# An antibody at the helical face of a YdhG-like protein

Picture an aspartate on a helix, its negative charge set among leucine, tyrosine and valine side chains. It belonged to our target, a bacterial YdhG-like domain-containing protein, and our binder was an antibody Fv. Every structure and outcome here was a model prediction, so experiments might show something different.

The target sequence was: MQTIEDYIYGFEGDQQEVLLYFHDVLTSFPAVTPKIRYKIPFYYQNTWVCYLNPVKPDKIAICFLRGYEMSNEQGLLESKGRKQVLSAEFASVDEIPKKLMNEIINEALFLDETVPYKPKRNNEY

The starting antibody was: VH: EVQLVESGGGLVQPDGSLRLSCAVSGYSINSLGLWNWIRQTPGKGLEWVASVGSSGITNYNPSVKGRITISRDGSKNTFYLQMNSLRAEDTAVYYCAKDYLTEYGKYFDVWGQGTLVTVSS VL: DIQLTQSPSSLSASVGDRVTITCRASKSVSKNGNNYMNWYQQKPGRAPKLLIYAASNLQSGVPSRFSGSGSGTDFTLTISSLQPEDFATYYCQQASVWPLTFGQGTKVEIK

Folding the sequences together gives this model.
């Protein structure tokens, strides 16, 4: 997979549509750029903000790398046992609560813009 | 070849309304990218006006927010700029443009020919 | 909003001259090694045409006499040996934050 376009159009049906939706929303912010890392799309501003991850059999997760630093006031994000990452999964674009999801994305980008990421010493990874 | 063609310009009275159209060929507006309106005046030069994405997400220059609406019609492969409460400072050549995204950022890679909007004083 | 100020606003030059145009941003347009500054050429009656993207990347089909440099708030477009077809107006444009903004333009005229 060499490009984001090749990655997204390698999926079909609802998974492709969810990928297209989140890609469109994220890259509508001028300084947000996508990169394929670990064979999935990562989205980048000052640091890595989030990534899109396929969830078998039929969902896409949006995963926020600094999720534990976010408010999660909407109650949409879950840890799934991870220490810093919070995510939400969707089987279709119709399932996405678009207003709430936009709030979450804006918070993630604001966090990236205004609060330096300072990884803690070894015991926090 | 991707082509963008503006239409709908013309003379309009102050406080009037006008709708511009951008017909796209050689590429689906339902595909990746932002679809933009950019205007140009001798006094202010180039000014980005609004963008709409394939998902329907919109962004507006604050200078026009509340008076101008960008929209799209995927079935006609066309996007629009609805302008209301027009003022003399809205007189400009209006371009439609498609962005192109790289891992290093975005730029406007394809532009239409422009359509002139004149708001009489 | 990020204001872009180009210098000079206009210049007269002869074919073969080296031309340098600067663009100063009111706030940094660089993030994590990316420079969100683009350069366009515009001839009368025509739409702008991209020359340089991300400060220093030459667009396909643009002659190698065009180059760009800079980071942060200070950016430069250089034409190493001006040709007759280069008499035009040049604009910088930032793609770092909404609203997207352009410089006021630099008109390059024949001397």
């Amino acid at each position: 997979m060499q490009t984001i376009e090749d990655y997204i159009y390698g999926f079909e049906g609802d998974q492709q549509e969810v990928l297209l939706y989140f890609h469109d929303v994220l890259t509508s912010f001028p300084a947000v750029t996508p990169k394929i890392r670990y064979k999935i799309p990562f989205y980048y501003q000052n640091t890595w903000v989030c990534y899109l991850n396929p969830v078998k059999p039929d969902k896409i997760a949006i995963c926020f790398l600094r999720g534990y630093e976010m408010s999660n006031e909407q109650g949409l994000l879950e840890s799934k046992g991870r220490k810093q990452v919070l995510s939400a999964e969707f089987a279709s674009v119709d399932e996405i609560p678009k207003k709430l999801m936009n709030e979450i994305i804006n918070e993630a980008l604001f966090l990236d813009e205004t609060v330096p990421y300072k990884p803690k010493r070894n015991n926090e990874y | 070849e991707v082509q963008l063609v503006e239409s709908g310009g013309g003379l309009v009275q102050p406080d009037g309304s006008l709708r511009l159209s951008c017909a796209v060929s050689g590429y689906s507006i339902n595909s990746l990218g932002l679809w933009n309106w950019i205007r140009q005046t001798p006094g202010k030069g180039l000014e980005w006006v609004a963008s709409v994405g394939s998902s329907g997400i919109t962004n507006y220059n604050p200078s026009v927010k509340g008076r101008i609406t960008i929209s799209r019609d995927g079935s006609k492969n066309t996007f629009y700029l609805q302008m209301n409460s027009l003022r003399a400072e809205d007189t400009a050549v209006y371009y439609c443009a498609k962005d192109y995204l790289t891992e290093y950022g975005k730029y406007f890679d394809v532009w239409g020919q422009g359509t002139l909007v004149t708001v009489s004083s | 909003d990020i204001q872009l100020t180009q210098s000079p606003s206009s210049l007269s030059a002869s074919v073969g001259d080296r031309v340098t145009i600067t663009c100063r941003a009111s706030k940094s347009v660089s993030k994590n090694g990316n420079n969100y500054m683009n350069w366009y050429q515009q001839k009368p009656g025509r739409a702008p045409k991209l020359l340089i993207y991300a400060a220093s990347n030459l667009q396909s089909g643009v002659p190698s006499r065009f180059s760009g440099s800079g980071s942060g708030t200070d950016f430069t477009l250089t034409i190493s040996s001006l040709q007759p077809e280069d008499f035009a107006t040049y604009y910088c444009q930032q793609a770092s934050v909404w609203p997207l903004t352009f410089g006021q333009g630099t008109k390059v005229e024949i001397k």

HC and LC denote the antibody's heavy and light chains, numbered sequentially along each chain. At the start, the HC loops lay over the target's helices, around that aspartate, Asp24, and reached a neighbouring strand. The LC met the target's loops around Pro30 and Asn46. Each trial was compared with the best design so far, the parent sequence.

## 1. HC E103S

We began with E103S in CDR-H3, where HC Glu103 lay against target Lys35 and hydrogen-bonded through its backbone to target Thr33. Predicted affinity decreased relative to the parent sequence, which was kept.

The serine could not be placed reliably, so its contacts were unknown. Removing a negative charge beside a lysine may have cost a useful attraction.

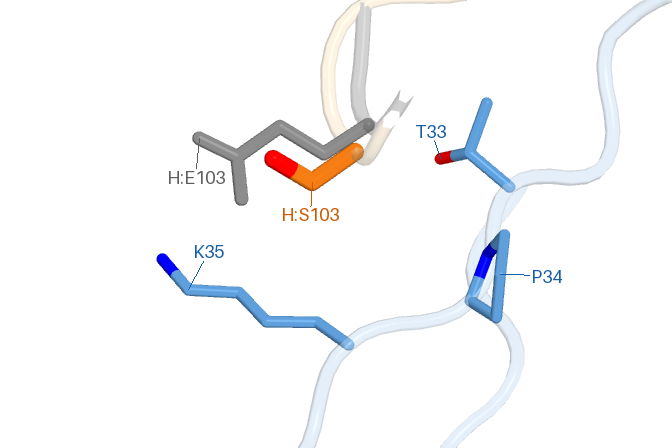
HC E103S near target Thr33, Pro34 and Lys35, with the old side chain gray, the new one orange and target residues blue. These views use one predicted model apiece and draw its polar contacts as dashes; the text counts only contacts that most of the models share.

## 2. HC T102V

Next door, T102V replaced a threonine that only grazed target Thr33. The model suggested that this left affinity lower than before, and the mutation was dropped.

Valine merely brushed target Pro34, while HC Leu101 lost its packing against target Thr27 and Pro34. Swapping a hydroxyl for a methyl perhaps shifted the loop enough to unseat that neighbour.

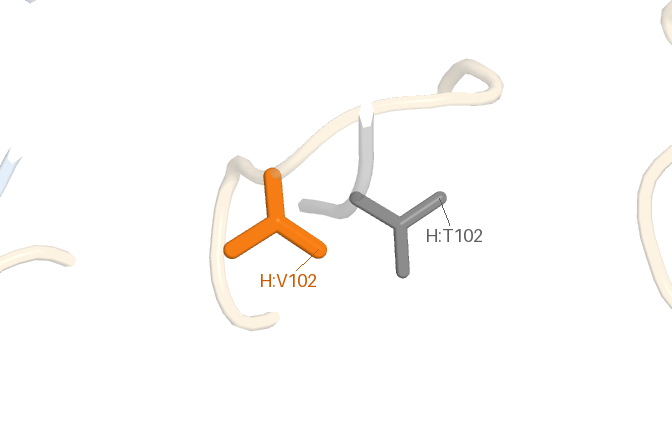
HC T102V, with no target residue close enough to be drawn.

## 3. HC S54R

In CDR-H2, S54R changed a serine whose backbone hydrogen-bonded to target Asp24. Per the model, it probably enhanced recognition of the target, and it entered the parent sequence.

The arginine formed a salt bridge with target Glu17 and lay against Leu20 and Asp24. Elsewhere, HC Tyr27 gained a hydrogen bond to target Glu5. A long aliphatic stem with a positive tip plausibly suited this mix of greasy and acidic surface.

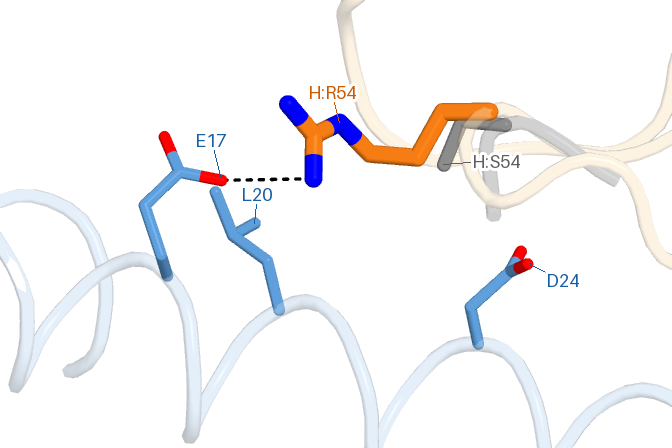
HC S54R with target Glu17, Leu20 and Asp24.

## 4. HC L34K

Over in CDR-H1, L34K replaced a leucine that by now made only glancing contact with target Asp24. Predicted affinity increased relative to the parent sequence, and the lysine was carried forward.

It formed a salt bridge with target Asp24, hydrogen-bonded to that residue's backbone and to Thr27, and rested against Thr27 and Ser28. Leucine had offered these polar groups no partner, which likely explains why the gain outweighed lost packing by HC Lys106 and LC Leu100.

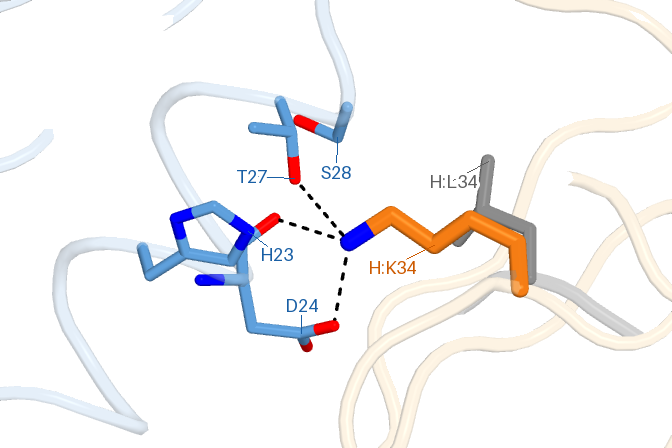
HC L34K with target His23, Asp24, Thr27 and Ser28.

## 5. HC G53K

G53K put a lysine in CDR-H2, at a glycine that scarcely reached target Asp24. The model suggested that this left affinity far lower than before, so the glycine stayed.

HC Lys53 packed against target Asp24 and hydrogen-bonded to its backbone and to Thr27. But look at HC Lys34: it lost those same hydrogen bonds and its salt bridge. There was apparently no room for a side chain here without disturbing that lysine.

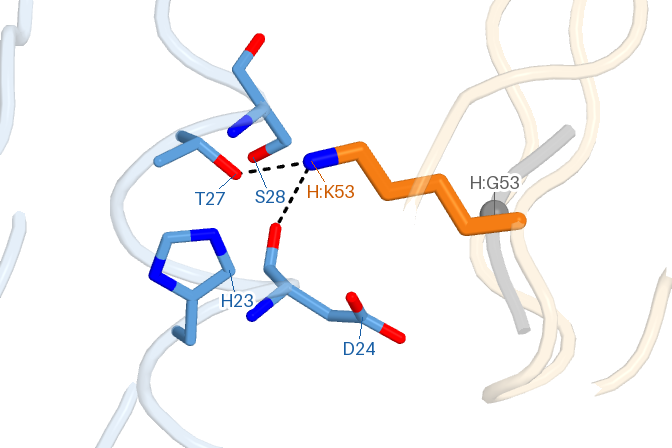
HC G53K with target His23, Asp24, Thr27 and Ser28.

## 6. HC N30D

N30D added a negative charge to CDR-H1, where the asparagine just skimmed target Tyr9. Per the model, recognition was probably left about intact, and the parent sequence was unchanged.

Aspartate skimmed Tyr9 in the same way. With a similar shape and so little contact, it presumably had little to alter.

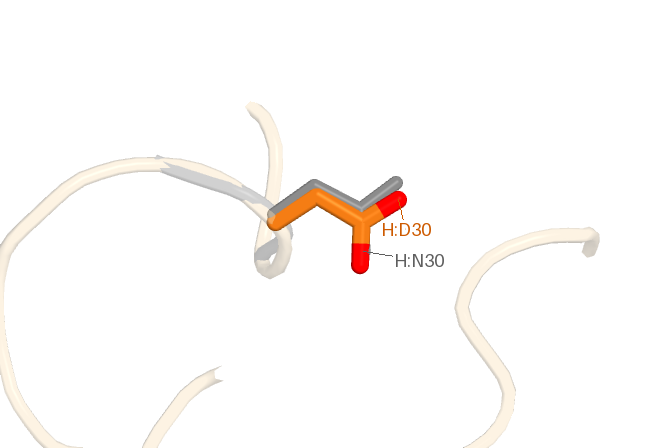
HC N30D, with no target residue near enough to appear.

## 7. HC G53R

G53R returned to the glycine at the fringe of target Asp24. Predicted affinity decreased sharply relative to the parent sequence, and the mutation was discarded.

Arginine lay against target Asp24, Thr27 and Ser28, with hydrogen bonds to the first two. Once again HC Lys34 lost its salt bridge and hydrogen bonds. The new contacts seemed a poor exchange for those they displaced.

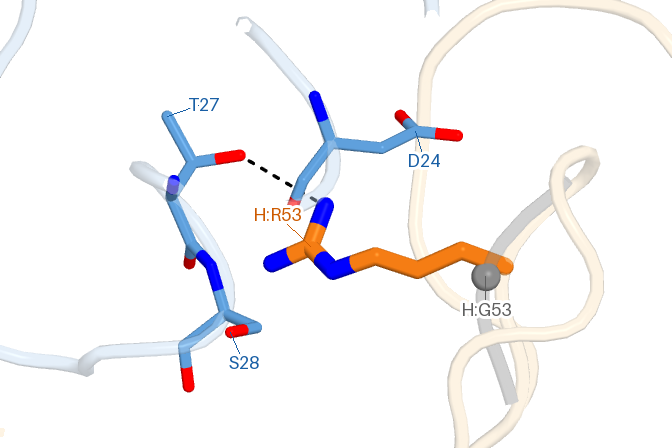
HC G53R with target Asp24, Thr27 and Ser28.

## 8. HC N30D, HC S55A and LC W98Q

Here HC N30D, HC S55A and LC W98Q came together. HC Asn30 had grazed target Tyr9, while HC Ser55 had packed against target Tyr21 and Asp24, bonding to the latter through both hydroxyl and backbone. LC Trp98, in CDR-L3, had rested on target Pro30 and hydrogen-bonded to the Ser28 backbone. The model suggested that the combination left affinity higher than before, and all three were carried forward.

The backbone of HC Asp30 now bonded to target Tyr9. HC Ala55 kept the backbone bond to target Asp24 and packed against that residue and Leu20, while LC Gln98 preserved the tryptophan's contacts. Around them, hydrogen bonds appeared from HC Lys34 to target Ser28, from HC Arg54 to target Tyr9, and from the HC Gly56 backbone to target Asp24. HC Arg54 gave up its salt bridge, and HC Leu32 and Lys34 lost some packing.

The loops may have settled more snugly against the helices. No single mutation could take the credit, and N30D alone had made little predicted difference.

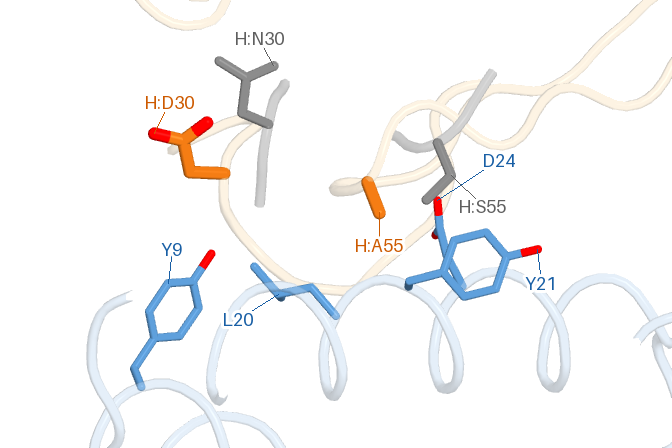
HC S55A and HC N30D with target Tyr9, Leu20, Tyr21 and Asp24.

## 9. HC G53T, HC I57P and LC S96T

This trial combined HC G53T, HC I57P and LC S96T. HC Gly53 had lightly touched target Asp24, as LC Ser96 had target Pro30 and Ala31. HC Ile57 had covered target Tyr21, Asp24 and Val25, with a backbone hydrogen bond to Asp24. Per the model, the set probably impaired recognition severely, and none of it was kept.

The new residues had no dependable placement. Proline lacks a backbone NH to donate, and threonine may have crowded position 53, but the effects could not be separated.

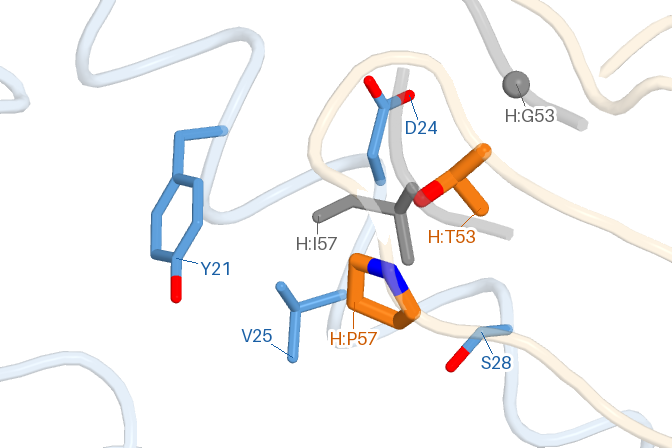
HC I57P and HC G53T with target Tyr21, Asp24, Val25 and Ser28.

## 10. HC K106N

Back in CDR-H3, K106N shortened a lysine that now only brushed target Thr27 and Pro30. Predicted affinity decreased relative to the parent sequence, so the lysine remained.

Asparagine made no lasting contact with the target. The salt bridge HC Glu103 had by then formed with target Lys35 disappeared, as did hydrogen bonds from HC Asn59 to target Ser28 and from LC Asn32 to target Tyr44. The lysine may have helped position the surrounding loops.

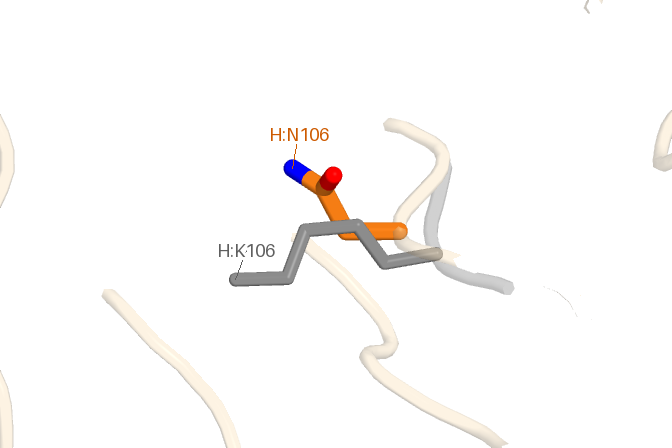
HC K106N, with the old binder laid onto the new pose and no target residue close enough to be drawn.

## 11. LC Y36F

In CDR-L1, Y36F removed the hydroxyl from a tyrosine resting on target Ala31. The model suggested that this left affinity about where it was, and it was not adopted.

Phenylalanine rested on Ala31 too, and HC Glu103 regained its backbone bond to target Thr33. The ring seemed sufficient for this small nonpolar contact.

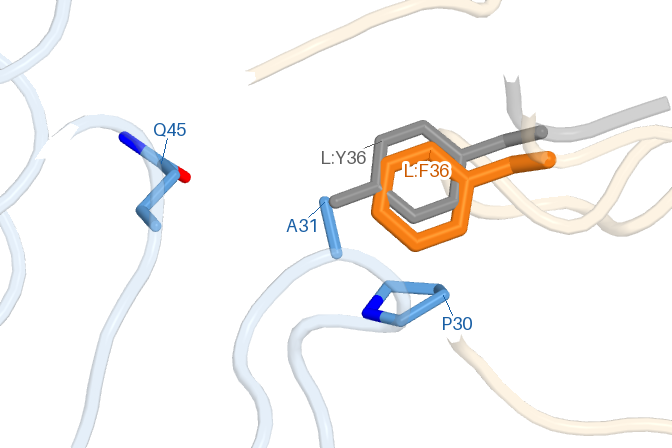
LC Y36F with target Pro30, Ala31 and Gln45.

## 12. HC R54S

R54S restored the original serine. The arginine had been hydrogen-bonding to target Tyr9, lying against Leu20 and bonding through its backbone to Asp24. Per the model, the reversal probably impaired recognition, and arginine was retained.

Serine hardly reached target Leu20 or Asp24, and HC Lys34 lost its bond to target Ser28. Since the parent sequence no longer had the salt bridge to target Glu17, arginine's value likely lay in its reach and hydrogen bonding.

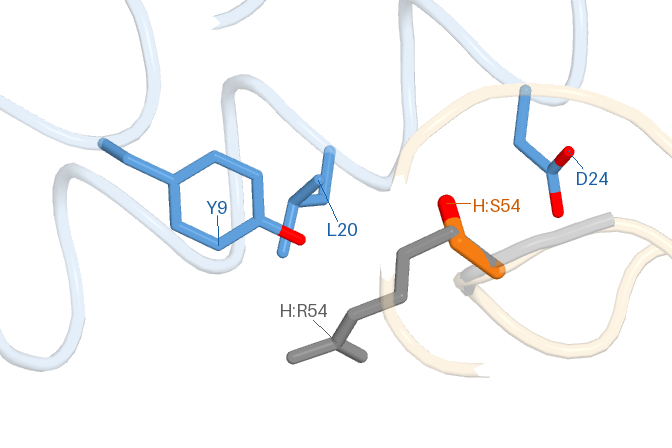
HC R54S with target Tyr9, Leu20 and Asp24.

## 13. LC N32T

N32T, in CDR-L1, replaced an asparagine that hydrogen-bonded to target Tyr44 and the Asn46 backbone while packing against Asn46. Predicted affinity roughly matched that of the parent sequence, which stood.

Threonine bonded to both residues through its own backbone and kept the packing. LC Lys31 also came to rest on target Asn46, and LC Tyr36 bonded to the target's Ala31 backbone. This patch apparently accepted either small polar residue.

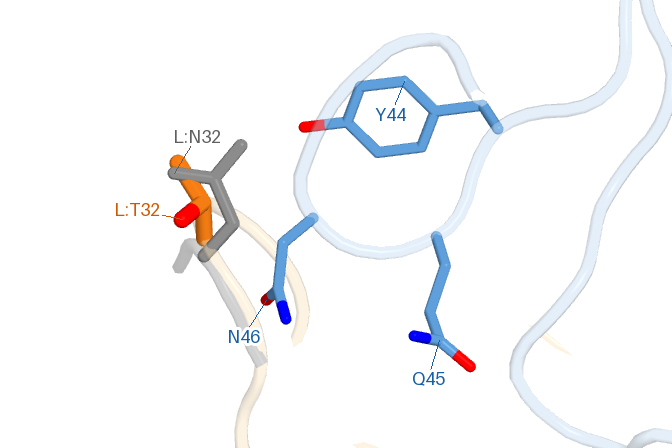
LC N32T with target Tyr44, Gln45 and Asn46.

## 14. HC I57N

I57N put a polar side chain where isoleucine had covered target Tyr21, Asp24 and Val25. The model suggested that this left affinity far lower than before, and isoleucine was kept.

Asparagine only skirted target Asp24, Val25 and Ser28. The backbone bonds from HC positions 56 and 57 to target Asp24 vanished, and HC Arg54 traded target Tyr9 for Glu17. Hydrophobic packing here probably held CDR-H2 in place for those bonds.

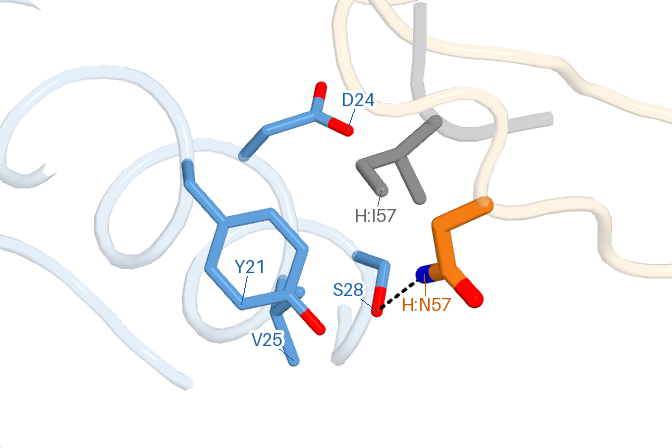
HC I57N with target Tyr21, Asp24, Val25 and Ser28.

## 15. HC G53A

G53A added just a methyl to the glycine bordering target Asp24. Per the model, it probably impaired recognition severely, and it was set aside.

Alanine packed against target Asp24. HC Lys34 shifted, losing its packing on target Thr27 and its bond to Ser28, while HC Arg54 let go of target Tyr9. So charge could not be the whole story at this position. The loop seemed to need glycine's small size or its backbone freedom.

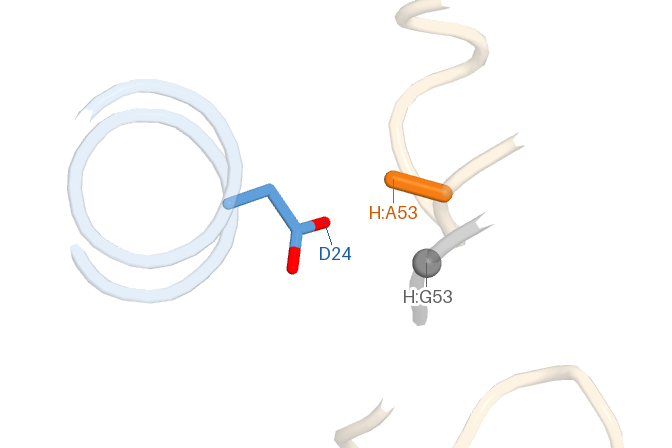
HC G53A with target Asp24.

## 16. HC L101P

L101P replaced the CDR-H3 leucine that lay against target Thr27 and Pro34. Predicted affinity decreased steeply relative to the parent sequence, so the leucine stayed.

Proline made only faint contact with target His23 and Pro34. Despite some new contacts elsewhere, CDR-H1 lost its hold on target Ile4 and Tyr9, and HC Lys34 lost its bond to target Ser28. Proline likely both shortened the hydrophobic reach and constrained the loop.

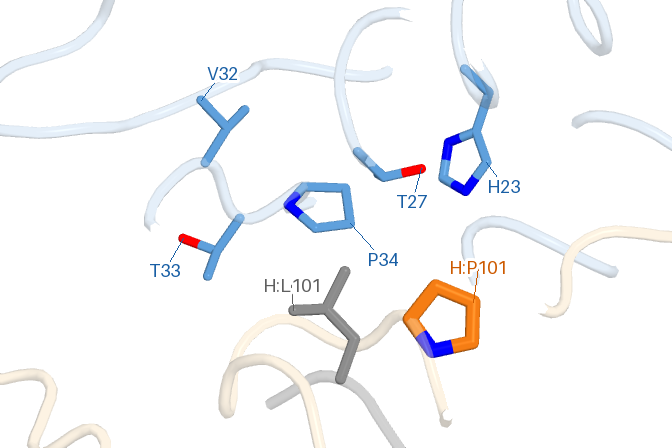
HC L101P with target His23, Thr27, Val32, Thr33 and Pro34.

## What this target wanted

The best design came from trial 8 and carried HC N30D, L34K, S54R and S55A with LC W98Q. Its predicted binding was far better than that of the starting antibody, and its interface was modelled with confidence.

Its sequence was: VH: EVQLVESGGGLVQPDGSLRLSCAVSGYSIDSLGKWNWIRQTPGKGLEWVASVGRAGITNYNPSVKGRITISRDGSKNTFYLQMNSLRAEDTAVYYCAKDYLTEYGKYFDVWGQGTLVTVSS VL: DIQLTQSPSSLSASVGDRVTITCRASKSVSKNGNNYMNWYQQKPGRAPKLLIYAASNLQSGVPSRFSGSGSGTDFTLTISSLQPEDFATYYCQQASVQPLTFGQGTKVEIK

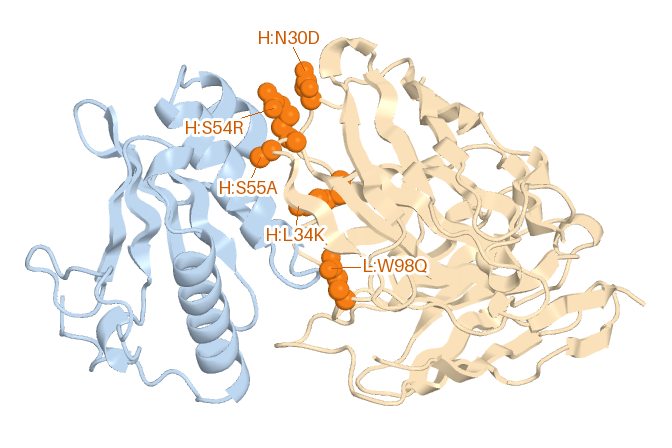
The whole final complex, with the target pale blue, the binder pale orange and side chains that differ from the start shown as orange spheres.

So what should you take away? The predictions favored an interface built around target Asp24, with HC Lys34 supplying a positive charge and bonding to target Thr27 and Ser28, and the backbone of HC residues 54 to 57 gathered around the aspartate. They favored a long arginine at HC 54, reaching target Tyr9 and Leu20. They also favored hydrophobic side chains at HC 57, over target Tyr21 and Val25, and at HC 101, against target Thr27 and Pro34.

In CDR-H3, the model preferred an acid at HC 103, facing target Lys35, and kept HC Thr102 and Lys106 despite their slight direct contact. The LC was more forgiving where tested singly, accepting either aromatic ring at 36 and either small polar residue at 32.

Above all, the predictions argued against a side chain at HC 53, where lysine, arginine and even alanine disturbed HC Lys34. They also argued against a polar replacement at HC 57 and proline at HC 101.